Researcher: The target is a dirigent protein, with this sequence: MVKQYPHYLFAVNSGKESVQDENGNWTESQESVELVSMCREETNGRGSEVQVAGGTFYRFTSLIQLPKGASRVEVGTSVFVAGNADGSGVRVQGRVLKFDVGQIHSRLWI

The starting design is a 65-residue minibinder: SEVMRLMAQIFKALIRMQDFPELKPQYEQGIQEYNAAMKKGPREKIRALRELRDALRAYVRAAAQ

Modelled complex:
């Protein structure tokens, strides 16, 4: 039996502020990865293109299927897809080209 | 957490490396090293991730000069 969403989508949050921790180390207060949702990553084996805002077509690396209600991911966000919920077993990474909310699931292209 | 911060820094560098086709072998090795580092115990994981981050950033700096 095959899981519908066997993979995990992570967003890379680049953070906008640095804070000094109690050990004197500088960290960006929002720099981290965030588990966005379980997902299914589908490699673009056919070389298909997706039309983005402005009408341009781009060949995408992967289509990422998300369950209904998954949080939106802004176009241009750096993401990666991992086989495990802890972020190990990375399968692909890229910048989001398009995010589309469908009736039964959401889709994102990288 | 420190692991999640290191993951962010590593993936920012890996994404930057894709802007430099000559770094493709280093990019591929970087993914493998990341996956290997994530299997380590907590202390070793942080050490390996820090070393990887620094190496990837160095590749980007050299390519961007």
């Amino acid at each position: 039996m095959v899981k519908q969403y066997p993979h995990y989508l992570f967003a890379v949050n680049s953070g906008k502020e640095s804070v000094q921790d109690e050990n004197g180390n500088w960290t960006e207060s929002q720099e981290s990865v965030e588990l966005v949702s379980m997902c299914r990553e589908e490699t673009n084996g056919r070389g298909s293109e997706v039309q983005v805002a402005g009408g341009t077509f781009y060949r995408f690396t992967s289509l990422i299927q998300l369950p209904k209600g998954a949080s939106r991911v802004e176009v241009g966000t750096s993401v990666f897809v991992a086989g495990n919920a802890d972020g190990s077993g990375v399968r692909v990474q890229g910048r989001v080209l398009k995010f589309d909310v469908g009736q039964i699931h959401s889709r994102l292209w990288i | 957490s420190e692991v999640m911060r290191l993951m962010a820094q590593i993936f920012k560098a890996l994404i930057r490396m894709q802007d430099f086709p000559e770094l493709k072998p280093q990019y591929e090795q970087g993914i493998q090293e990341y996956n290997a580092a994530m299997k380590k115990g907590p202390r070793e994981k942080i050490r390996a991730l820090r070393e990887l981050r620094d190496a990837l950033r160095a590749y980007v700096r050299a390519a961007a000069q």

How does it sit on the target?

Modeller: All the structures and binding effects here are predictions rather than measurements. The binder's first helix lies across the target's strands. Its Met4 and Met7 meet target Val33, while its Ala8, Gln9 and Lys12 gather around target Glu31. Binder Phe11 rests against target Phe80, Val90 and Gln93, and binder Ile15 against target Ser78, Gln93 and Arg95. On the second helix, Tyr27 hydrogen-bonds to target Gln93, while Tyr34, Asn35 and Met38 follow the target loop from Gly87 to Val90.

Researcher: What happens with Met4Asn, Phe11Tyr and Met38Asn in the binder?

Modeller: Predicted affinity is far lower. The variant cannot be placed reliably, so its contacts are unknown. All three changes make nonpolar interface residues more polar, which may make them costlier to bury, but none can be singled out.

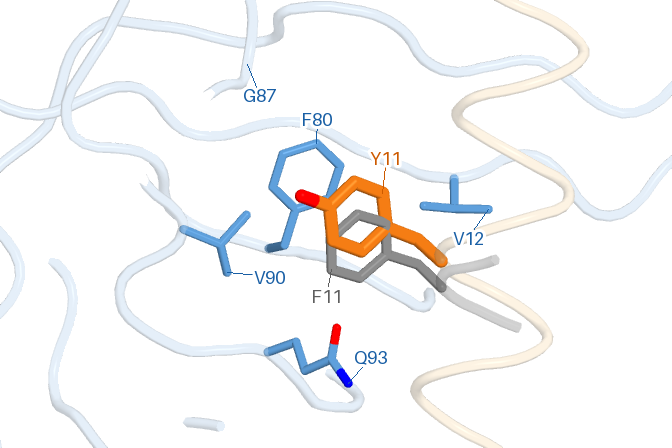
Phe11Tyr near target Phe80, Val90 and Gln93, with the old side chain gray, the new one orange and target residues blue. Throughout, dashed lines are the polar contacts of just the one model drawn; the text follows the consensus of the predictions, so the two can differ.

Researcher: And Phe11Tyr with Gln18Asp and Asn35Gln?

Modeller: That is strongly disfavored by the calculation. In the starting design, binder Gln18 grazes target Gln93, and Asn35 hydrogen-bonds to the backbone of target Gly89 and Val90. The variant has no dependable binding geometry to show what becomes of those contacts or the ring's.

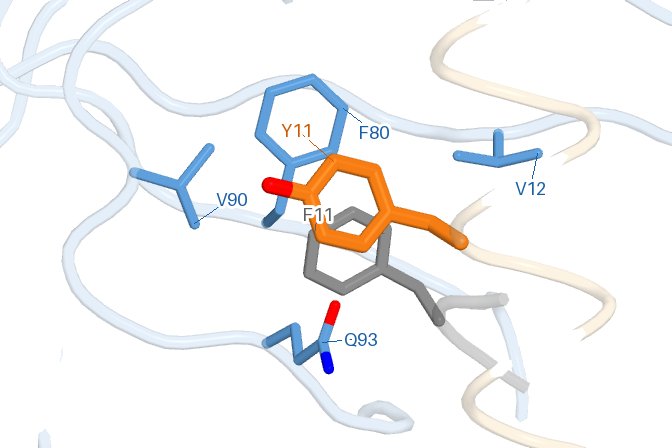
Phe11Tyr beside target Val12, Phe80, Val90 and Gln93.

Researcher: What about Tyr34Glu alone?

Modeller: It is predicted to be very damaging. The tyrosine lies against target Gly87 and Val90 and hydrogen-bonds to the Gly87 backbone. No trustworthy placement emerges with glutamate, but a shorter, charged side chain probably cannot replace a ring that both covers the loop and bonds to it.

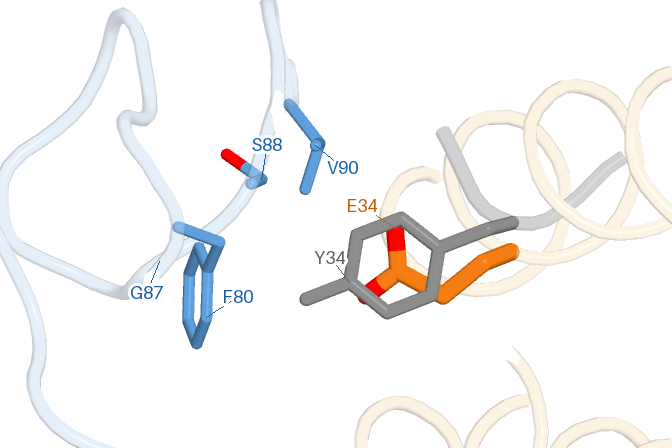
Tyr34Glu with target Phe80, Gly87, Ser88 and Val90.

Researcher: How does Gln32Arg fare?

Modeller: It ranks higher and becomes the working design. Neither glutamine nor arginine at this second-helix position keeps a consistent contact with the target, so the contacts do not explain the gain.

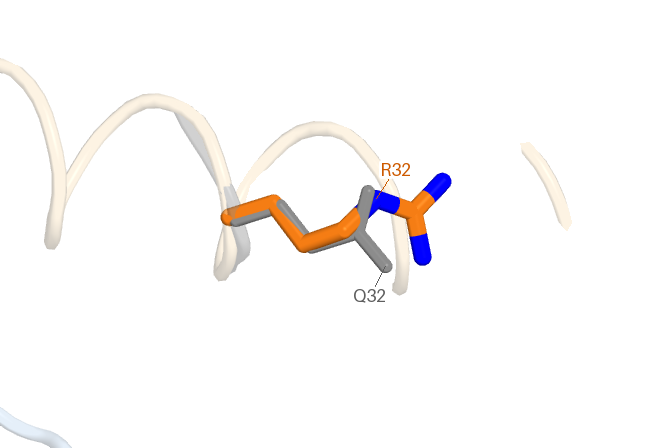
Gln32Arg, with no target residue near enough to be drawn.

Researcher: What do Gln18Thr and Lys39Ala do on top of that?

Modeller: The predicted effect is positive, and both are carried forward. Binder position 18 shifts its faint contact from target Gln93 to Arg95, while position 39, on the second helix, has no lasting contact before or after. A salt bridge appears between binder Asp19 and target Arg95. That pairing may contribute, though I cannot assign it to either change.

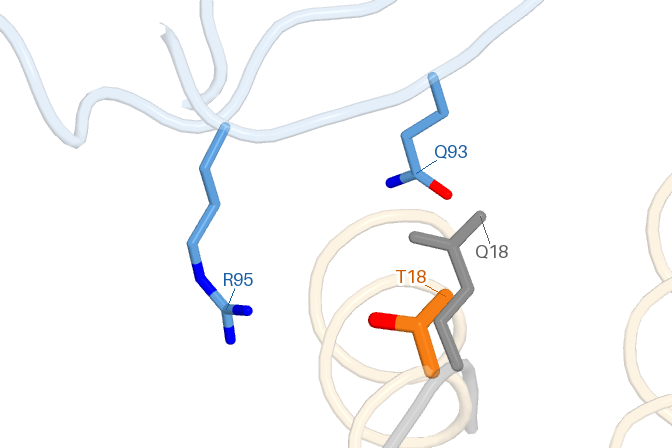
Gln18Thr near target Gln93 and Arg95.

Researcher: Suppose Thr18Gln, Tyr27Glu and Ile31Val come together.

Modeller: Predicted affinity is higher, making this the working design. The restored Gln18 now hydrogen-bonds to the backbone of target Gln93, and Glu27 keeps a hydrogen bond to that residue, as tyrosine did. Val31 settles against target Val90, which isoleucine only brushed. Elsewhere, binder Phe11 loses a backbone hydrogen bond with target Gln93, and binder Lys12 comes near the like charge of target Lys16. A closer fit around Gln93 and Val90 on the target may outweigh those costs, with the credit shared.

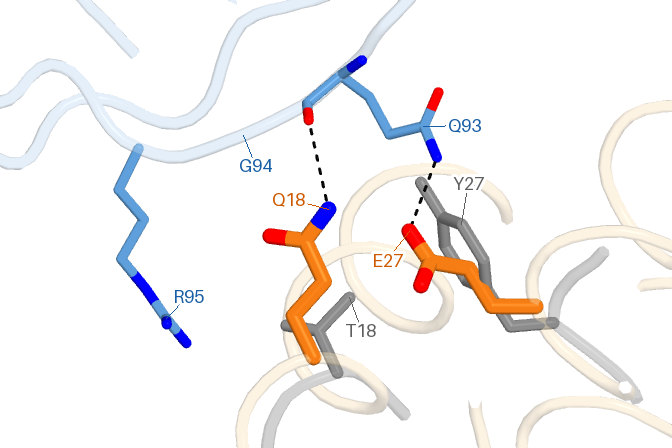
Tyr27Glu and Thr18Gln around target Gln93, Gly94 and Arg95.

Researcher: What about Met7Ile with Asn35Glu?

Modeller: The pair ranks about level, so the working design stays. Binder Met7 reaches target Val33, Phe80 and Gly87, whereas the shorter isoleucine reaches only Phe80. Glu35 preserves the hydrogen bonds to the target loop's backbone. New contacts elsewhere, including binder Ala8 against target Val33, may compensate for the lost reach.

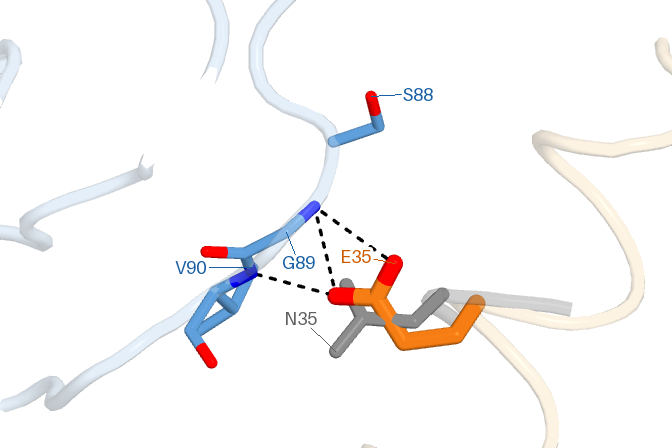
Asn35Glu beside target Ser88, Gly89 and Val90.

Researcher: And Met4Ser, Phe11Trp and Arg16Trp?

Modeller: That variant ranks far lower. Ser4 gives up methionine's contact with target Val33, and Trp16 loses arginine's glancing contact with target Arg95. Trp11 keeps the phenylalanine's partners and adds target Val12 and Val33, but binder Met7 loses Val33 and Gly87, and binder Gln9 its hydrogen bond to target Glu31. The larger ring may displace its neighbors, although its effect is not isolated.

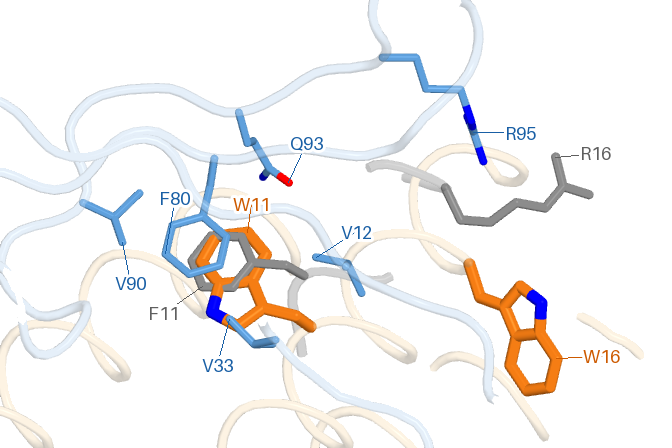
Phe11Trp and Arg16Trp with target Val12, Val33, Phe80, Val90, Gln93 and Arg95.

Researcher: What does Asn35Met do?

Modeller: It is predicted to be tolerated, with no gain, and is not adopted. Methionine still lies against target Gly89 but drops the backbone hydrogen bonds to the loop. Those bonds therefore seem dispensable, perhaps because forming them means giving up similar bonds to water.

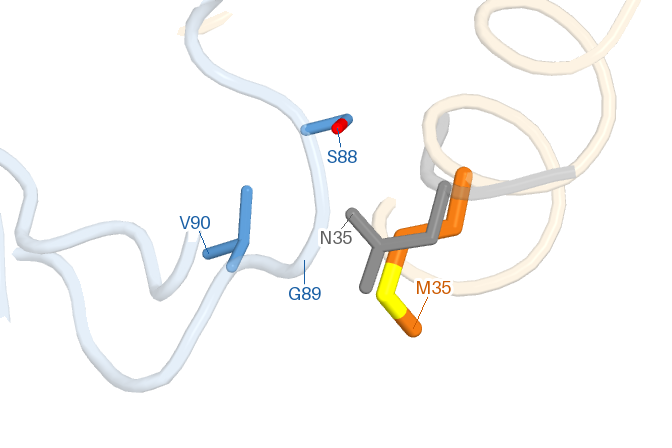
Asn35Met next to target Ser88, Gly89 and Val90.

Researcher: And Val31Thr?

Modeller: Predicted affinity is about the same, so valine stays. Threonine has a similar shape but carries a hydroxyl, and it exchanges nonpolar contact with target Val90 for a hydrogen bond to target Gln93. That looks like an even trade.

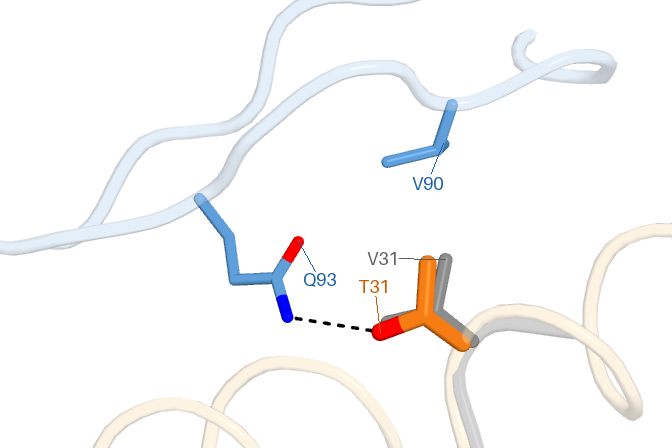
Val31Thr with target Val90 and Gln93.

Researcher: How about Phe11Asp with Gln18Lys?

Modeller: The predicted effect is strongly negative. The binder's placement becomes too uncertain to describe new contacts. Aspartate removes the ring and would put a charge beside target Phe80 and Val90, a plausible penalty. Replacing Gln18, which bonds to the backbone of target Gln93, could also matter.

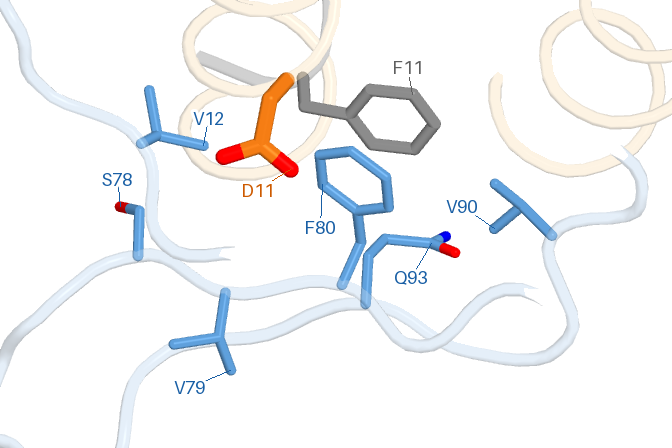
Phe11Asp near target Phe80, Val90 and Gln93, with the variant laid onto the earlier design's pose.

Researcher: What does Phe11Tyr do by itself?

Modeller: It ranks about equal to the working design, which keeps phenylalanine. Tyrosine covers the same target residues, Phe80, Val90 and Gln93, so the site appears to have room for a hydroxyl. The earlier losses involving this change may reflect the accompanying changes, or the different design they were made in.

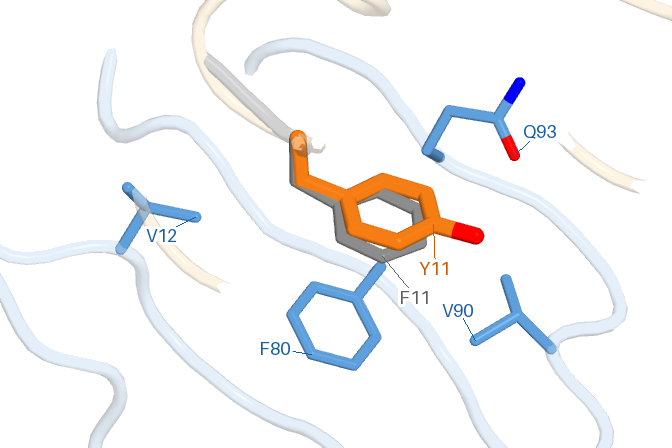
Phe11Tyr among target Val12, Phe80, Val90 and Gln93.

Researcher: What about Ile15Lys and Met38Arg?

Modeller: Together they are heavily disfavored by the calculation. Ile15 lies along target Ser78, Gln93, Gly94 and Arg95. Lysine leaves Gln93 and Gly94, makes a backbone hydrogen bond with Arg95 and forms a salt bridge with target Glu31. Arg38 retains target Ser88 and adds a salt bridge to target Asp86. Meanwhile, binder Met4 and Gln9 lose their contacts. The new charge pairs apparently do not repay the disturbed packing.

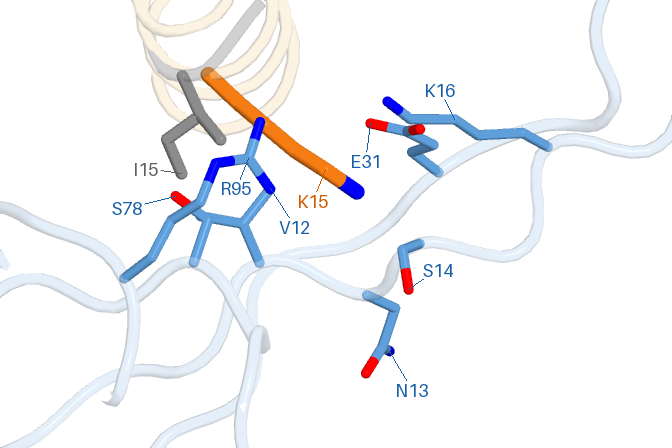
Ile15Lys with target Val12, Glu31, Ser78 and Arg95, the old binder laid onto the new pose.

Researcher: And Asn35Gln alone?

Modeller: The predicted effect is neutral, and asparagine remains. The longer amide keeps the backbone hydrogen bonds to target Gly89 and Val90. It also leans on Val90 while binder Val31 loses that contact, so one may simply substitute for the other.

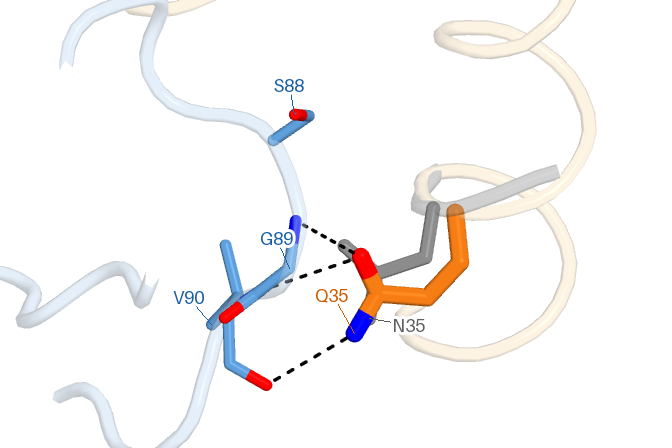
Asn35Gln alongside target Ser88, Gly89 and Val90.

Researcher: How do Arg5Asn, Asn35Tyr and Met38Ile fare?

Modeller: Predicted affinity is much lower. Asn5, on the first helix, meets target Gln30, which arginine only skimmed. Tyr35 and Ile38 still contact target Gly89 and Ser88, respectively, but position 35 loses its hydrogen bonds, and binder Gln9 lets go of target Glu31. Since Asn35Met sheds the same loop bonds without a predicted cost, ring bulk or branching beside the loop is a likelier cause, though unproven.

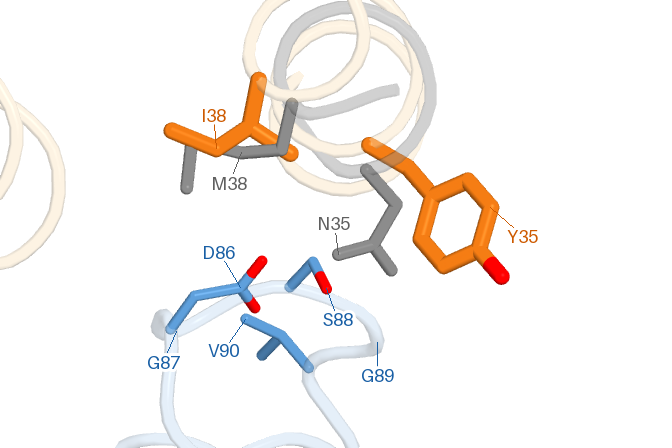
Asn35Tyr and Met38Ile along the target loop from Asp86 to Val90.

Researcher: What happens with Arg5Gln, Ile15Gln and Arg16Asp?

Modeller: The variant ranks lower. Gln15 keeps target Ser78, Gly94 and Arg95 but loses Gln93. Both arginines' faint contacts disappear, and binder Gln9 again parts from target Glu31. A more polar position 15 could be responsible, as could the first helix's altered charge.

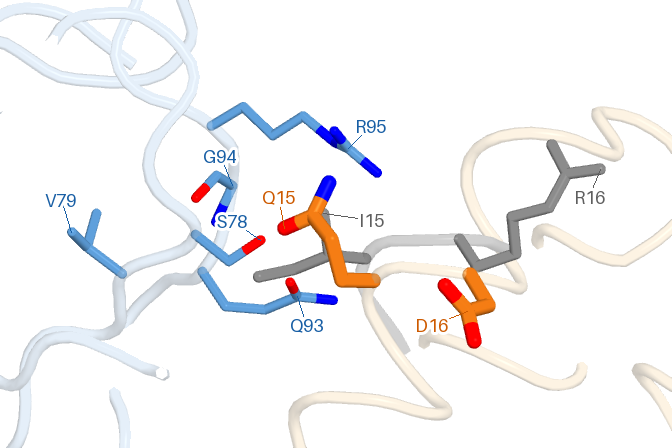
Ile15Gln and Arg16Asp near target Ser78, Gln93, Gly94 and Arg95.

Researcher: And Phe11His, Glu27Trp and Val31Met?

Modeller: The calculation has no clear preference, so the working design is retained. His11 stays against target Phe80 and Val90 and now hydrogen-bonds to Gln93. Trp27 bonds to target Gln93 as glutamate did and also rests against it, while Met31 extends from target Val90 to Arg91. A polar ring seems acceptable at binder position 11, at least alongside these larger side chains.

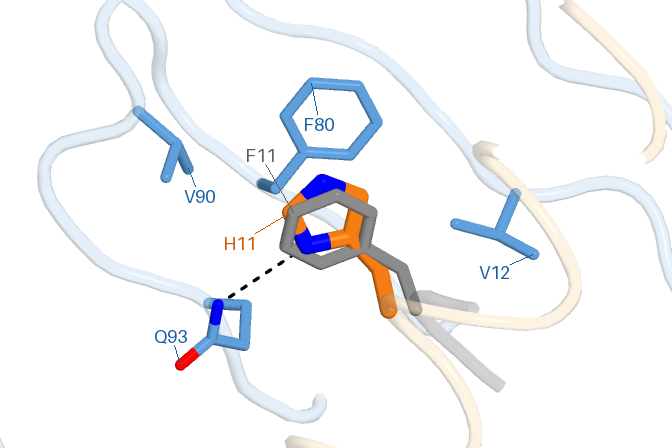
Phe11His with target Val12, Phe80, Val90 and Gln93.

Researcher: What about Phe11Leu, Ile15Asn and Glu27Asn?

Modeller: That combination is predicted to be severely damaging. Of their former target partners, position 11 keeps only Phe80 and position 15 only Ser78, although Asn27 still hydrogen-bonds to target Gln93. Binder Gln9 also loses target Glu31. Thinner coverage at the center of the interface is a reasonable explanation, but the changes are not separated.

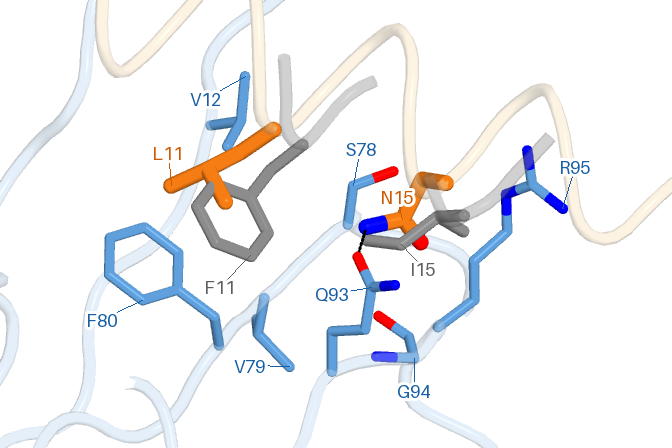
Ile15Asn and Phe11Leu with target Ser78, Phe80, Gln93 and Arg95.

Researcher: What does Met4Gln do?

Modeller: Predicted affinity is essentially unchanged, and methionine stays. Its contact with target Val33 gives way to a light touch on Ser32 and Val33, suggesting that close packing at this end of the helix contributes little.

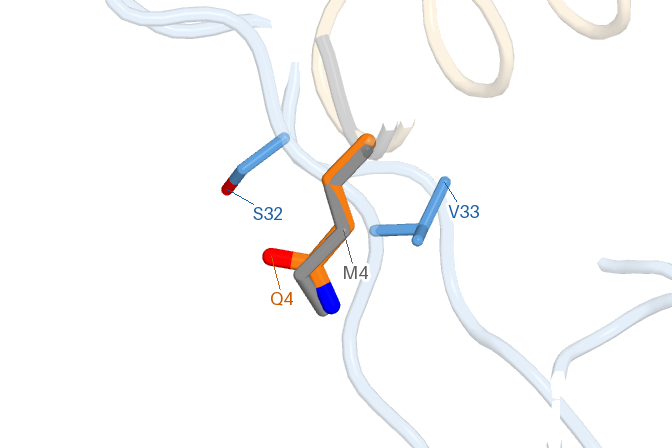
Met4Gln near target Ser32 and Val33.

Researcher: Which design ranks best overall?

Modeller: The working design carrying Tyr27Glu, Ile31Val, Gln32Arg and Lys39Ala, with position 18 back to glutamine. Its predicted affinity is far higher than the starting design's, and its interface is modelled with confidence.

Its sequence is: SEVMRLMAQIFKALIRMQDFPELKPQEEQGVREYNAAMAKGPREKIRALRELRDALRAYVRAAAQ

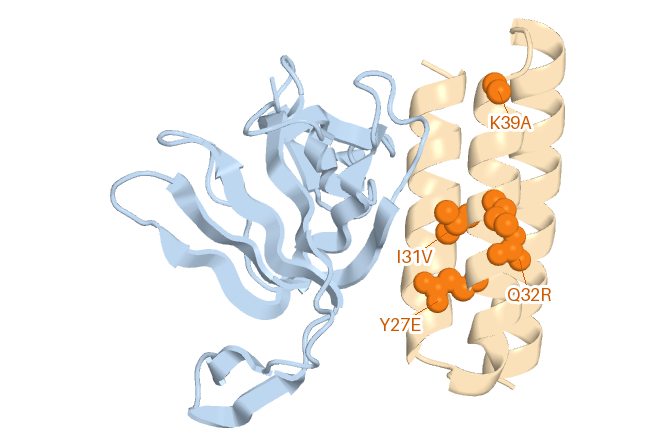
The whole final complex, with the target pale blue, the binder pale orange and side chains that differ from the start as orange spheres.

Researcher: So what does this target want from a binder?

Modeller: The predictions favor an aromatic ring at binder position 11, over target Phe80, Val90 and Gln93. Phenylalanine and tyrosine both serve, as does histidine in one combination. They also favor nonpolar Ile15 along the target's strands and Tyr34 against its loop, though only the latter is tested alone.

Around that core, the favored design has binder Gln18 and Glu27 hydrogen-bonding to target Gln93, Asp19 paired with target Arg95, and Gln9 and Lys12 engaging target Glu31. Binder Arg32 is predicted to be advantageous without any evident contact. Other binder positions have latitude: 4 accepts glutamine, 31 threonine, and 35 methionine or glutamine.

The calculation argues against glutamate at binder position 34. It also disfavors combinations that put aspartate, leucine or tryptophan at 11, make 15 polar or charged, or replace Met38, although those changes never appear alone. Overall, the predictions favor preserving the central packing over adding salt bridges at its expense.